Engineer: A tyrosine on a strand of the target, shikimate kinase 1 from Enterobacteriaceae, sits at the heart of this site, where a 68-residue minibinder is modelled.

The target sequence is: MMQPLYLVGPRGCGKTTIGMALAQATGFRFTDTDRWLQSYAQMSVADIVEKEGWEGFRVRETTALEAVSAPSTVVATGGGIILTEYNRRYMRRVGVVIYLCAPVATLVNRLEAEPEVELRPTLTGKPLNEEVREVLDQRDALYRENGALHY

The starting binder is: GVEAELHMDGGGATIIVRLRARKDDEEPSEEERERDLREMPEAALALLRIRYRLRARRERRRRRRRRR

In silico complex, binder last:
């Protein structure tokens, strides 16, 4: 029985592309927590945040994480899933965590190339490259703590 | 290039797959970008296989200890 594989990392790190490739190579199913929660709520992430705040979104995110977690499944997660301590403990306990790291410049380049088919509120209101740098600076320890060894 | 690390403690495991920055001022070619995208899941899969092998060995040791 194969544990679920959780892909974590910031926006632009390739969770969907790399996750789908990994699922194909293993024969595992592929799922995405943001896609699941939007389908379940019948609301976009932006709509959820506007209506229920980030707190409401984080609750729905934990629900999605638990709902999609199954054997032989690759789970792509949202960039902020590691902000909730329960989610960090859950993923480490239930499956294998795969932290995808890329340089800031690579993340910015990938995000600038994406069409804006899903509108998300910006976290900082700053230009994209500054937002990515600040978010990664604030969250890298959590990405590493969730999956990496901690002293 | 692509580097990967496997970290195990207790019953948990983490795989870190890192895309290293290129030399200053160099942007990757389309071929290099495609190679990186191919190599990242391959590196993760290689370490995942190692993790399962080590887990199986650990489970055999536990069963011997519980039988005593």
């Amino acid at each position: 029985m194969m544990q679920p594989l959780y892909l974590v990392g910031p926006r632009g790190c390739g969770k969907t592309t790399i996750g789908m490739a990994l699922a194909q190579a293993t024969g595992f199913r592929f799922t995405d927590t943001d896609r699941w929660l939007q389908s379940y709520a019948q609301m976009s992430v932006a709509d959820i945040v506007e209506k229920e705040g980030w707190e409401g979104f984080r609750v729905r995110e934990t629900t999605a994480l638990e709902a999609v977690s199954a054997p032989s499944t690759v789970v792509a997660t949202g960039g902020g899933i590691i902000l909730t301590e329960y989610n960090r403990r859950y993923m480490r306990r239930v499956g294998v965590v795969i932290y995808l790291c890329a340089p800031v410049a690579t993340l910015v380049n990938r995000l600038e190339a994406e069409p804006e088919v899903e509108l998300r509120p910006t976290l900082t209101g700053k230009p994209l490259n500054e937002e990515v740098r600040e978010v990664l600076d604030q969250r890298d320890a959590l990405y590493r703590e969730n999956g990496a060894l901690h002293y | 290039g692509v580097e990967a690390e496997l970290h195990m403690d207790g019953g948990g495991a983490t795989i870190i797959v890192r895309l290293r920055a290129r030399k200053d001022d160099e942007e990757p070619s389309e071929e290099e970008r495609e190679r990186d995208l191919r190599e990242m899941p391959e590196a993760a899969l290689a370490l995942l296989r190692i993790r399962y092998r080590l887990r199986a060995r650990r489970e055999r040791r536990r069963r011997r200890r519980r039988r005593r």

How do they meet?

Analyst: The binder's second strand pairs, backbone to backbone, with the target strand carrying V97, Y99 and C101. Its helix lies across target I18, A21 and L22 and reaches M2 and Q3. All structures and outcomes here are computed predictions, untested by experiment. Each step swaps binder residues in the working design, the best so far.

Engineer: Is D9L+R18D predicted to bind more tightly than the start?

Analyst: No, far more weakly, and the model cannot place it confidently. D9, on the first strand, forms a salt bridge with target R92 and touches L149. R18, on the second, rests on target C101 near the like charge of R144. Leucine cannot keep that bridge, and aspartate is much shorter than arginine, but either swap could be responsible.

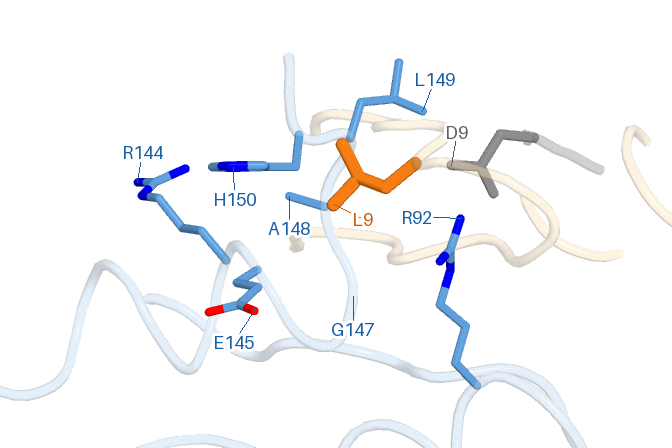
D9L laid onto the earlier pose near target R92 and L149, with the old side chain gray, the new one orange and target residues blue. The close-ups each come from a single predicted structure, whose polar contacts are dashed; some don't hold up in repeat predictions, and the text doesn't count them.

Engineer: Briefly, T14V and binding?

Analyst: No real effect is predicted. On the second strand, T14 touches target V97 and G147 and hydrogen-bonds to the G147 backbone. Valine, similar in shape, gives up that bond but keeps both neighbours and adds N146, so the hydroxyl seems dispensable. The starting design stays.

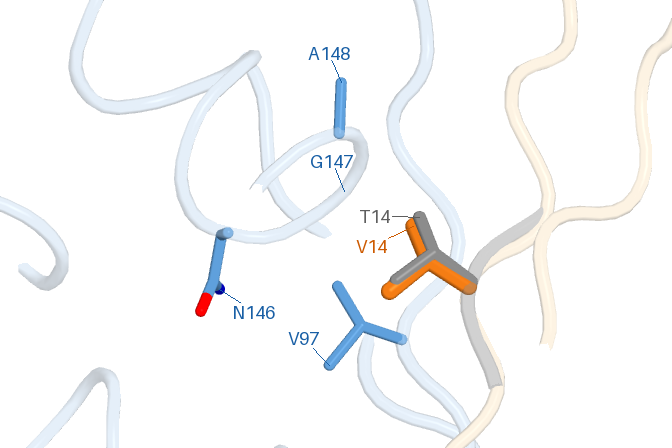
T14V beside target V97, N146 and G147.

Engineer: Is I15H+R18H deleterious to binding?

Analyst: Yes, severely so in the prediction, which finds no reliable placement. I15 anchors the strand pairing, bonding through its backbone to target V97 and Y99 while its side chain lies against V96 and I98. A polar histidine plausibly suits that greasy patch poorly, though R18 changes too.

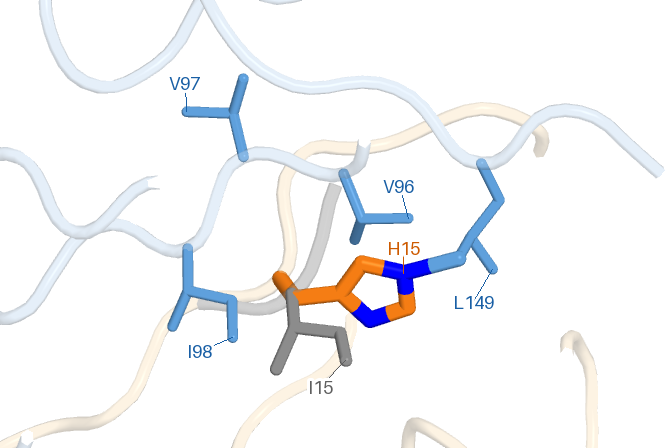
I15H beside target V96, V97 and I98.

Engineer: Is the effect of A13S+V17F on affinity positive, negative or null?

Analyst: Strongly negative, by prediction, with no dependable pose. Both belong to the pairing strand: A13 bonds to the backbone of target V97, and V17 to those of Y99 and C101 while touching L100. Phenylalanine may crowd the pairing, but serine's share is unknown.

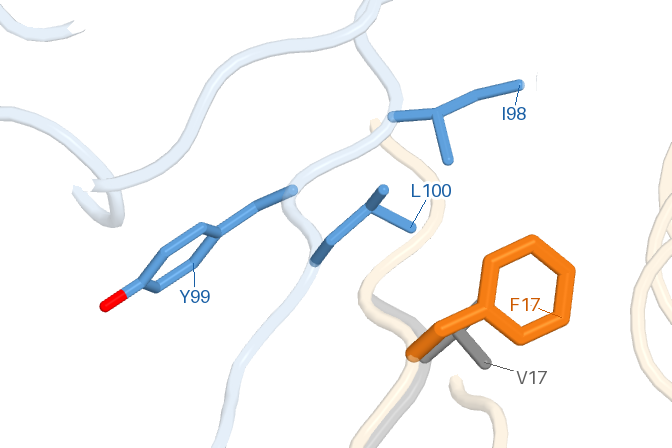
V17F beside target I98, Y99 and L100.

Engineer: How does Y52W compare with the working design?

Analyst: It is predicted to outperform it, and is carried forward. In the binder's helix, Y52 touches only target M2, whereas tryptophan also reaches F28. The broader ring probably covers more hydrophobic surface, outweighing a lost contact between binder A44 and target I98.

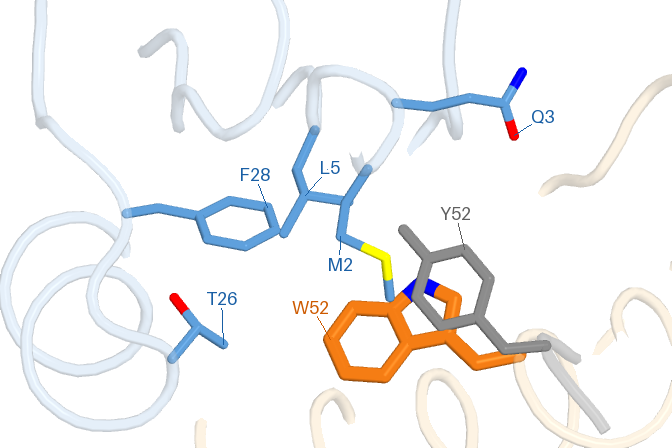
Y52W among target M2, T26 and F28.

Engineer: Is V17I+W52Y worth synthesizing for tighter binding?

Analyst: No, it is expected to bind worse. I17 keeps valine's backbone bonds and its contact with target L100, while returning to tyrosine gives up F28. That loss is the likelier cause, although isoleucine's own effect is not separated. W52 stays.

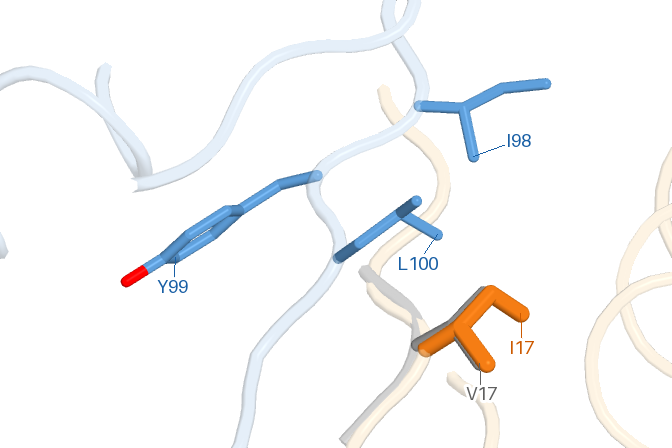
V17I beside target I98, Y99 and L100.

Engineer: Does the model have L6F+I15L binding more tightly?

Analyst: No, predicted binding is far weaker and the pose is uncertain. L6, on the first strand, has no lasting target contact, so phenylalanine might disturb the binder's own packing. Leucine at 15 remains hydrophobic but lacks isoleucine's strand-friendly branching, and may fit target V96 and I98 differently. Either could explain it.

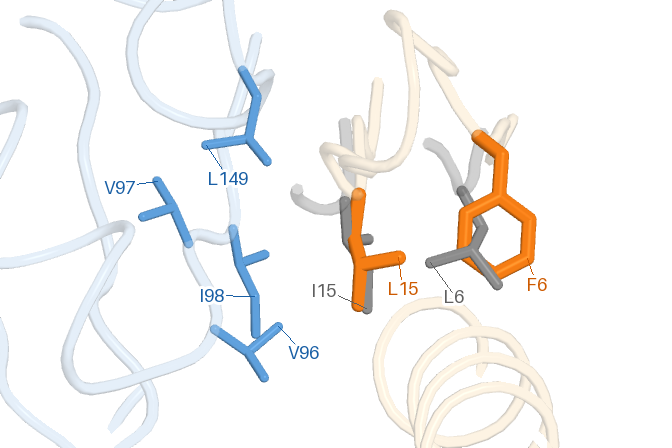
I15L and L6F, with target V96, V97, I98 and L149.

Engineer: What about M40R+L47G, in brief?

Analyst: It greatly impairs predicted binding, leaving no convincing pose. M40, in the helix, lies against target I18 and L100, an unwelcoming setting for a charge. L47 makes no regular target contact, but glycine tends to destabilize helices, so both swaps are suspect.

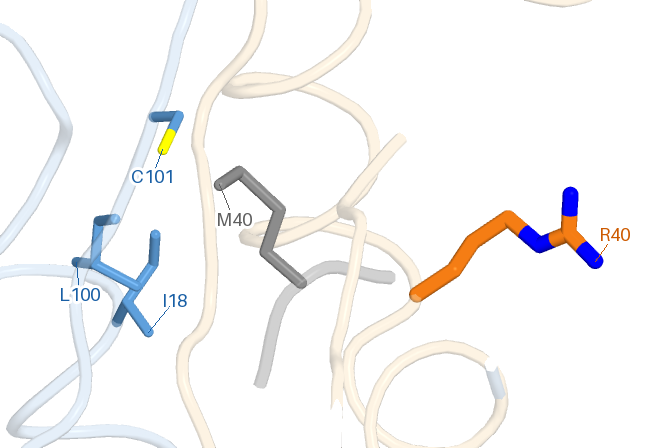
M40R laid onto the earlier pose near target I18, L100 and C101.

Engineer: Would L37K harm binding?

Analyst: Yes, heavily, according to the model, which no longer settles on a placement. L37, also in the helix, leans on target I18. Lysine presumably spoils that hydrophobic contact, and it would put a positive charge near target R110.

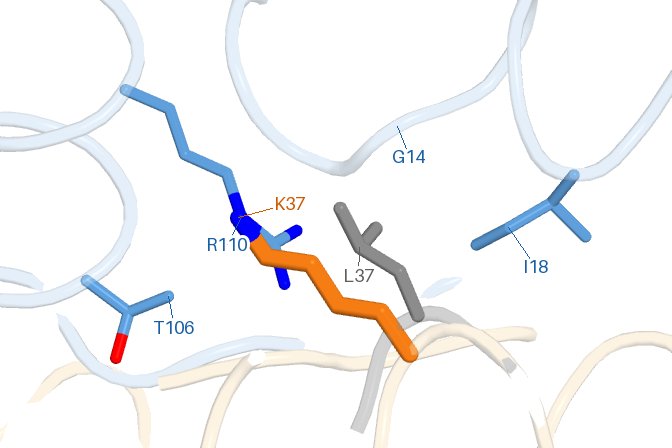
L37K laid onto the earlier pose near target I18, T106 and R110.

Engineer: Which way does R18L move affinity, if at all?

Analyst: Sharply down, in the prediction, with no trustworthy pose. Leucine removes the like charge beside target R144, which might sound helpful, yet this swap alone is enough for the loss. Arginine's long chain against target C101, or some role within the binder, may matter more than the repulsion. The contacts do not settle it.

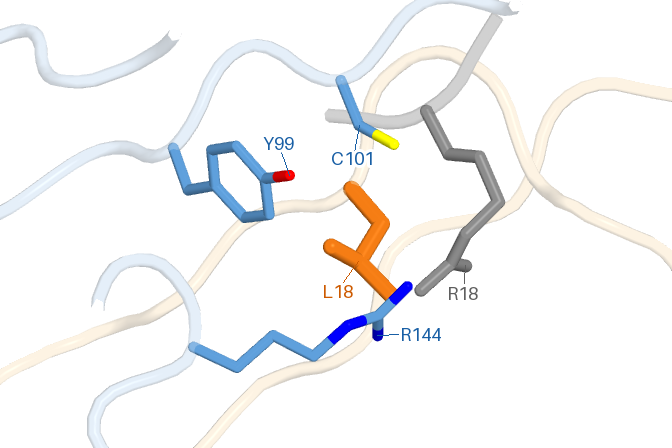
R18L beside target Y99, C101 and R144.

Engineer: How does R20M+P28A measure up?

Analyst: It probably matches the working design in predicted binding, and is not kept. Both are loop positions. Residue 20 only grazes target P103 as either arginine or methionine, and residue 28 has no stable contact either way. Binder T14 picks up target N146, without evident benefit.

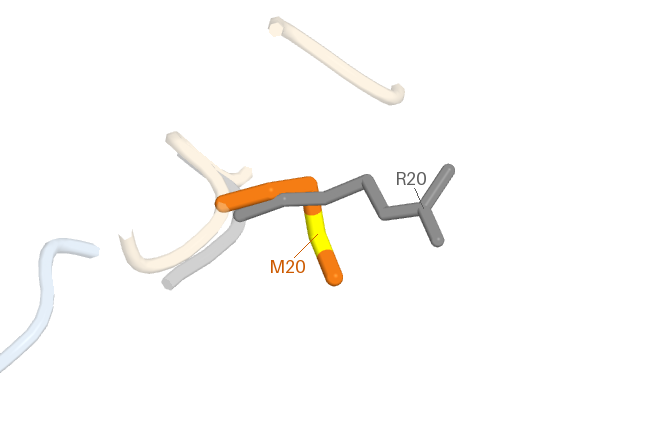
R20M, with no target residue close enough to be drawn.

Engineer: Would A4H be worth making for a tighter binder?

Analyst: No, it is predicted to bind far worse. Neither alanine nor histidine at this first-strand position holds a target contact, but binder V17 loses its contact with target L100. The larger side chain may shift the binder's packing and disturb the pairing strand indirectly.

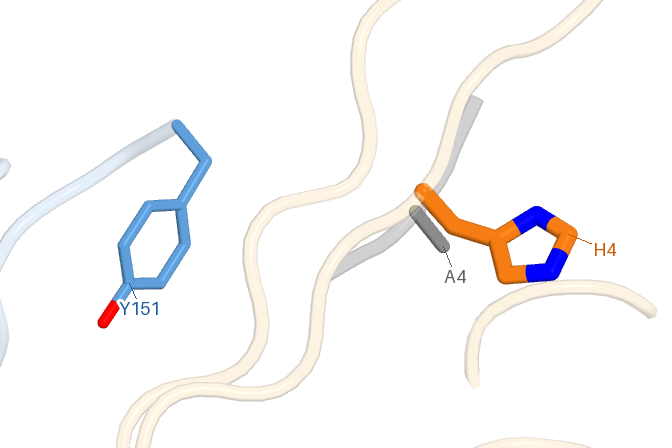
A4H with target Y151.

Engineer: Is tighter binding expected from A4I?

Analyst: No, much weaker binding is expected, and the pose becomes unreliable. With no alanine contact to lose, the interface offers no direct explanation. Since polar histidine and hydrophobic isoleucine both do poorly, size looks like the shared problem.

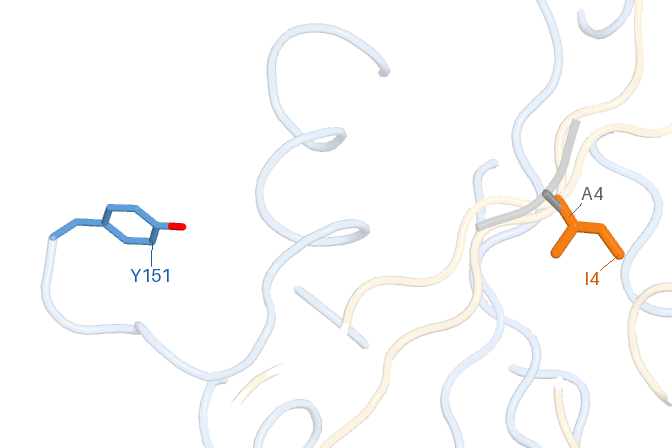
A4I with target Y151.

Engineer: In short, R18Y+E27D and binding?

Analyst: Predicted binding is greatly impaired. Y18 keeps target C101 and replaces the like-charge pairing with a hydrogen bond to R144, which looks attractive. However, neighbouring binder L19 loses target P103, and in the loop, D27 drops glutamate's faint contact with N109. These modest losses do not clearly explain so large a fall, and neither swap is isolated.

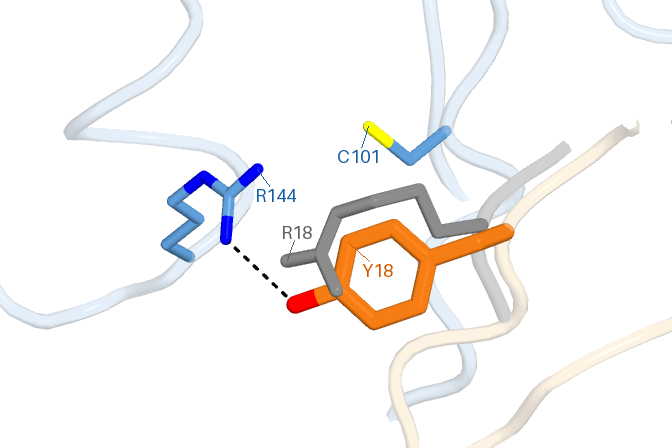
R18Y beside target C101 and R144.

Engineer: Is A13R detrimental?

Analyst: Yes, markedly so in the model, with no assured placement. In the working design, A13 tucks against target V96 and bonds to the V97 backbone at one end of the pairing. Arginine may be too bulky there, and it brings positive charge toward target R92.

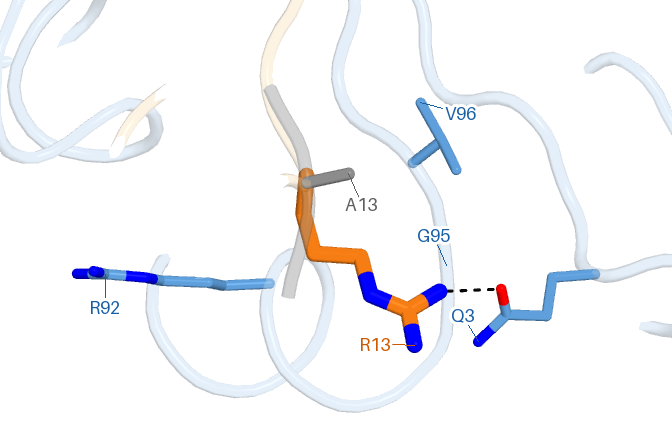
A13R among target Q3, R92, G95 and V96.

Engineer: Is R51S positive, negative or null for affinity?

Analyst: Essentially null, as computed, so R51 stays. From the helix, arginine hydrogen-bonds to target Q3, while serine makes no lasting contact. The bond seems to add little, perhaps because water competes for such polar groups.

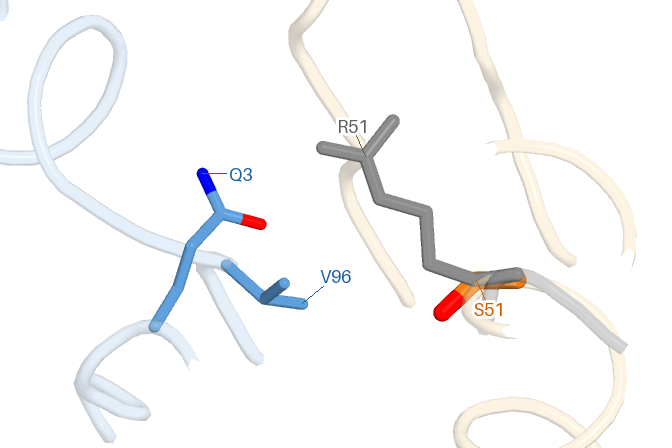
R51S near target Q3 and V96.

Engineer: How does L37H+W52R fare against the working design?

Analyst: It is predicted to underperform badly, without a credible pose. Two hydrophobic helix contacts turn polar together: L37 against target I18, and W52 against M2 and F28. That fits the earlier results at both positions, though their shares cannot be separated.

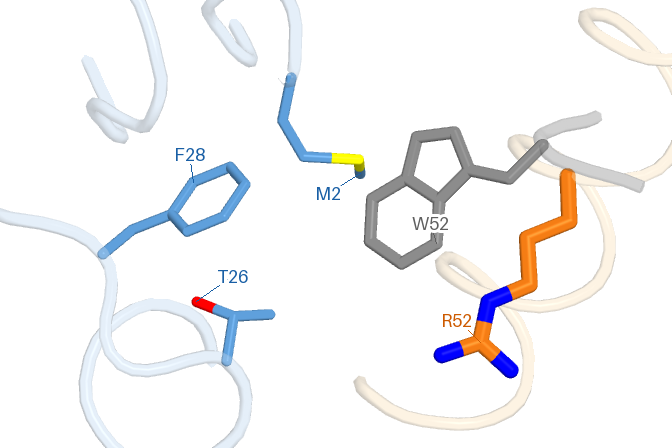
W52R near target M2, T26 and F28.

Engineer: Does A4W merit synthesis if I want tighter binding?

Analyst: No, it is expected to bind far worse, and the model cannot position it with confidence. Tryptophan is the bulkiest replacement for an alanine that has no persistent target contact. Alongside histidine and isoleucine, it suggests there is little room here, possibly within the binder's own fold.

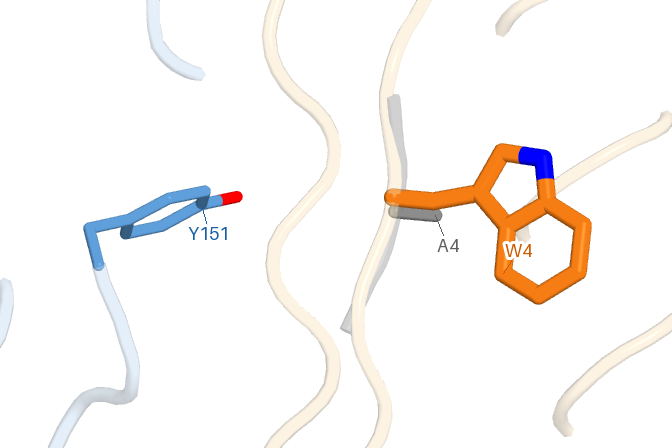
A4W with target Y151.

Engineer: Is R33A+P41A predicted to bind more tightly?

Analyst: Yes, and it becomes the working design. Both sit in the helix, where residue 33 has no regular target contact before or after. P41 touches target I18, A21 and L22; alanine keeps only I18, while binder L45 gains A25. Replacing proline restores a backbone hydrogen-bond donor and may let the helix seat better, but R33A could also contribute.

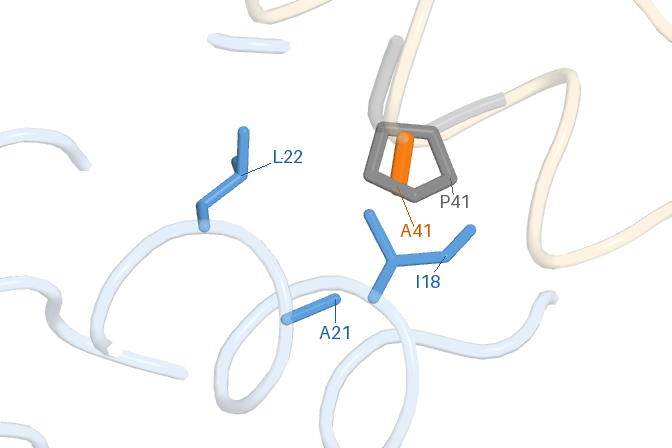
P41A beside target I18, A21 and L22.

Engineer: Which design is best overall?

Analyst: The one carrying R33A+P41A+Y52W. It is predicted to bind far better than the start, with a confidently modelled interface.

Its sequence is: GVEAELHMDGGGATIIVRLRARKDDEEPSEEEAERDLREMAEAALALLRIRWRLRARRERRRRRRRRR

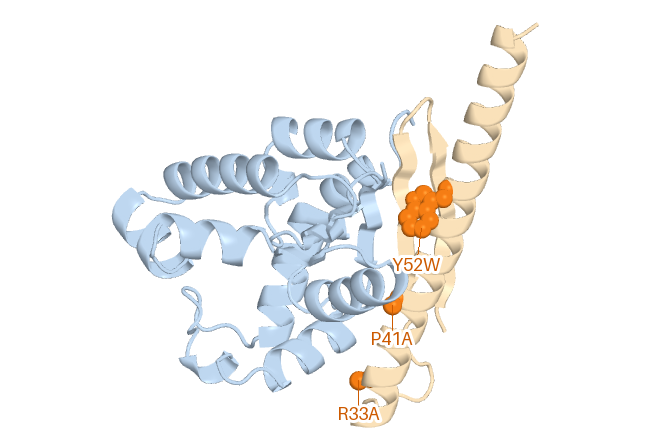
The final complex, with the target pale blue, the binder pale orange and side chains that differ from the start as orange spheres.

Engineer: So what does this target want from a binder?

Analyst: The predictions favor a strand that pairs with target V97, Y99 and C101 through binder positions 13, 15, 17 and 19. The best design has a small alanine at 13, branched hydrophobic residues at 15 and 17 against target V96, I98 and L100, and leucine at 19 against A102 and P103. Arginine is favored at 18 despite nearby R144, since every variant replacing it fares far worse.

They also favor a helix with a hydrophobic face: binder L37, M40 and A41 on target I18, A44 on L22, L45 on A25 and L48 on L5. A broad aromatic at 52, spanning target M2, T26 and F28, is the one gain traced to a single swap. Alanines at 33 and 41 help as a pair.

The side-chain hydrogen bonds from binder 14 and 51 look optional, and loop positions 20 and 28 seem tolerant. The predictions argue against bulk at 4, arginine at 13 and lysine at 37 and, less directly because those swaps come in pairs, against polar or charged residues at 15, 40 and 52.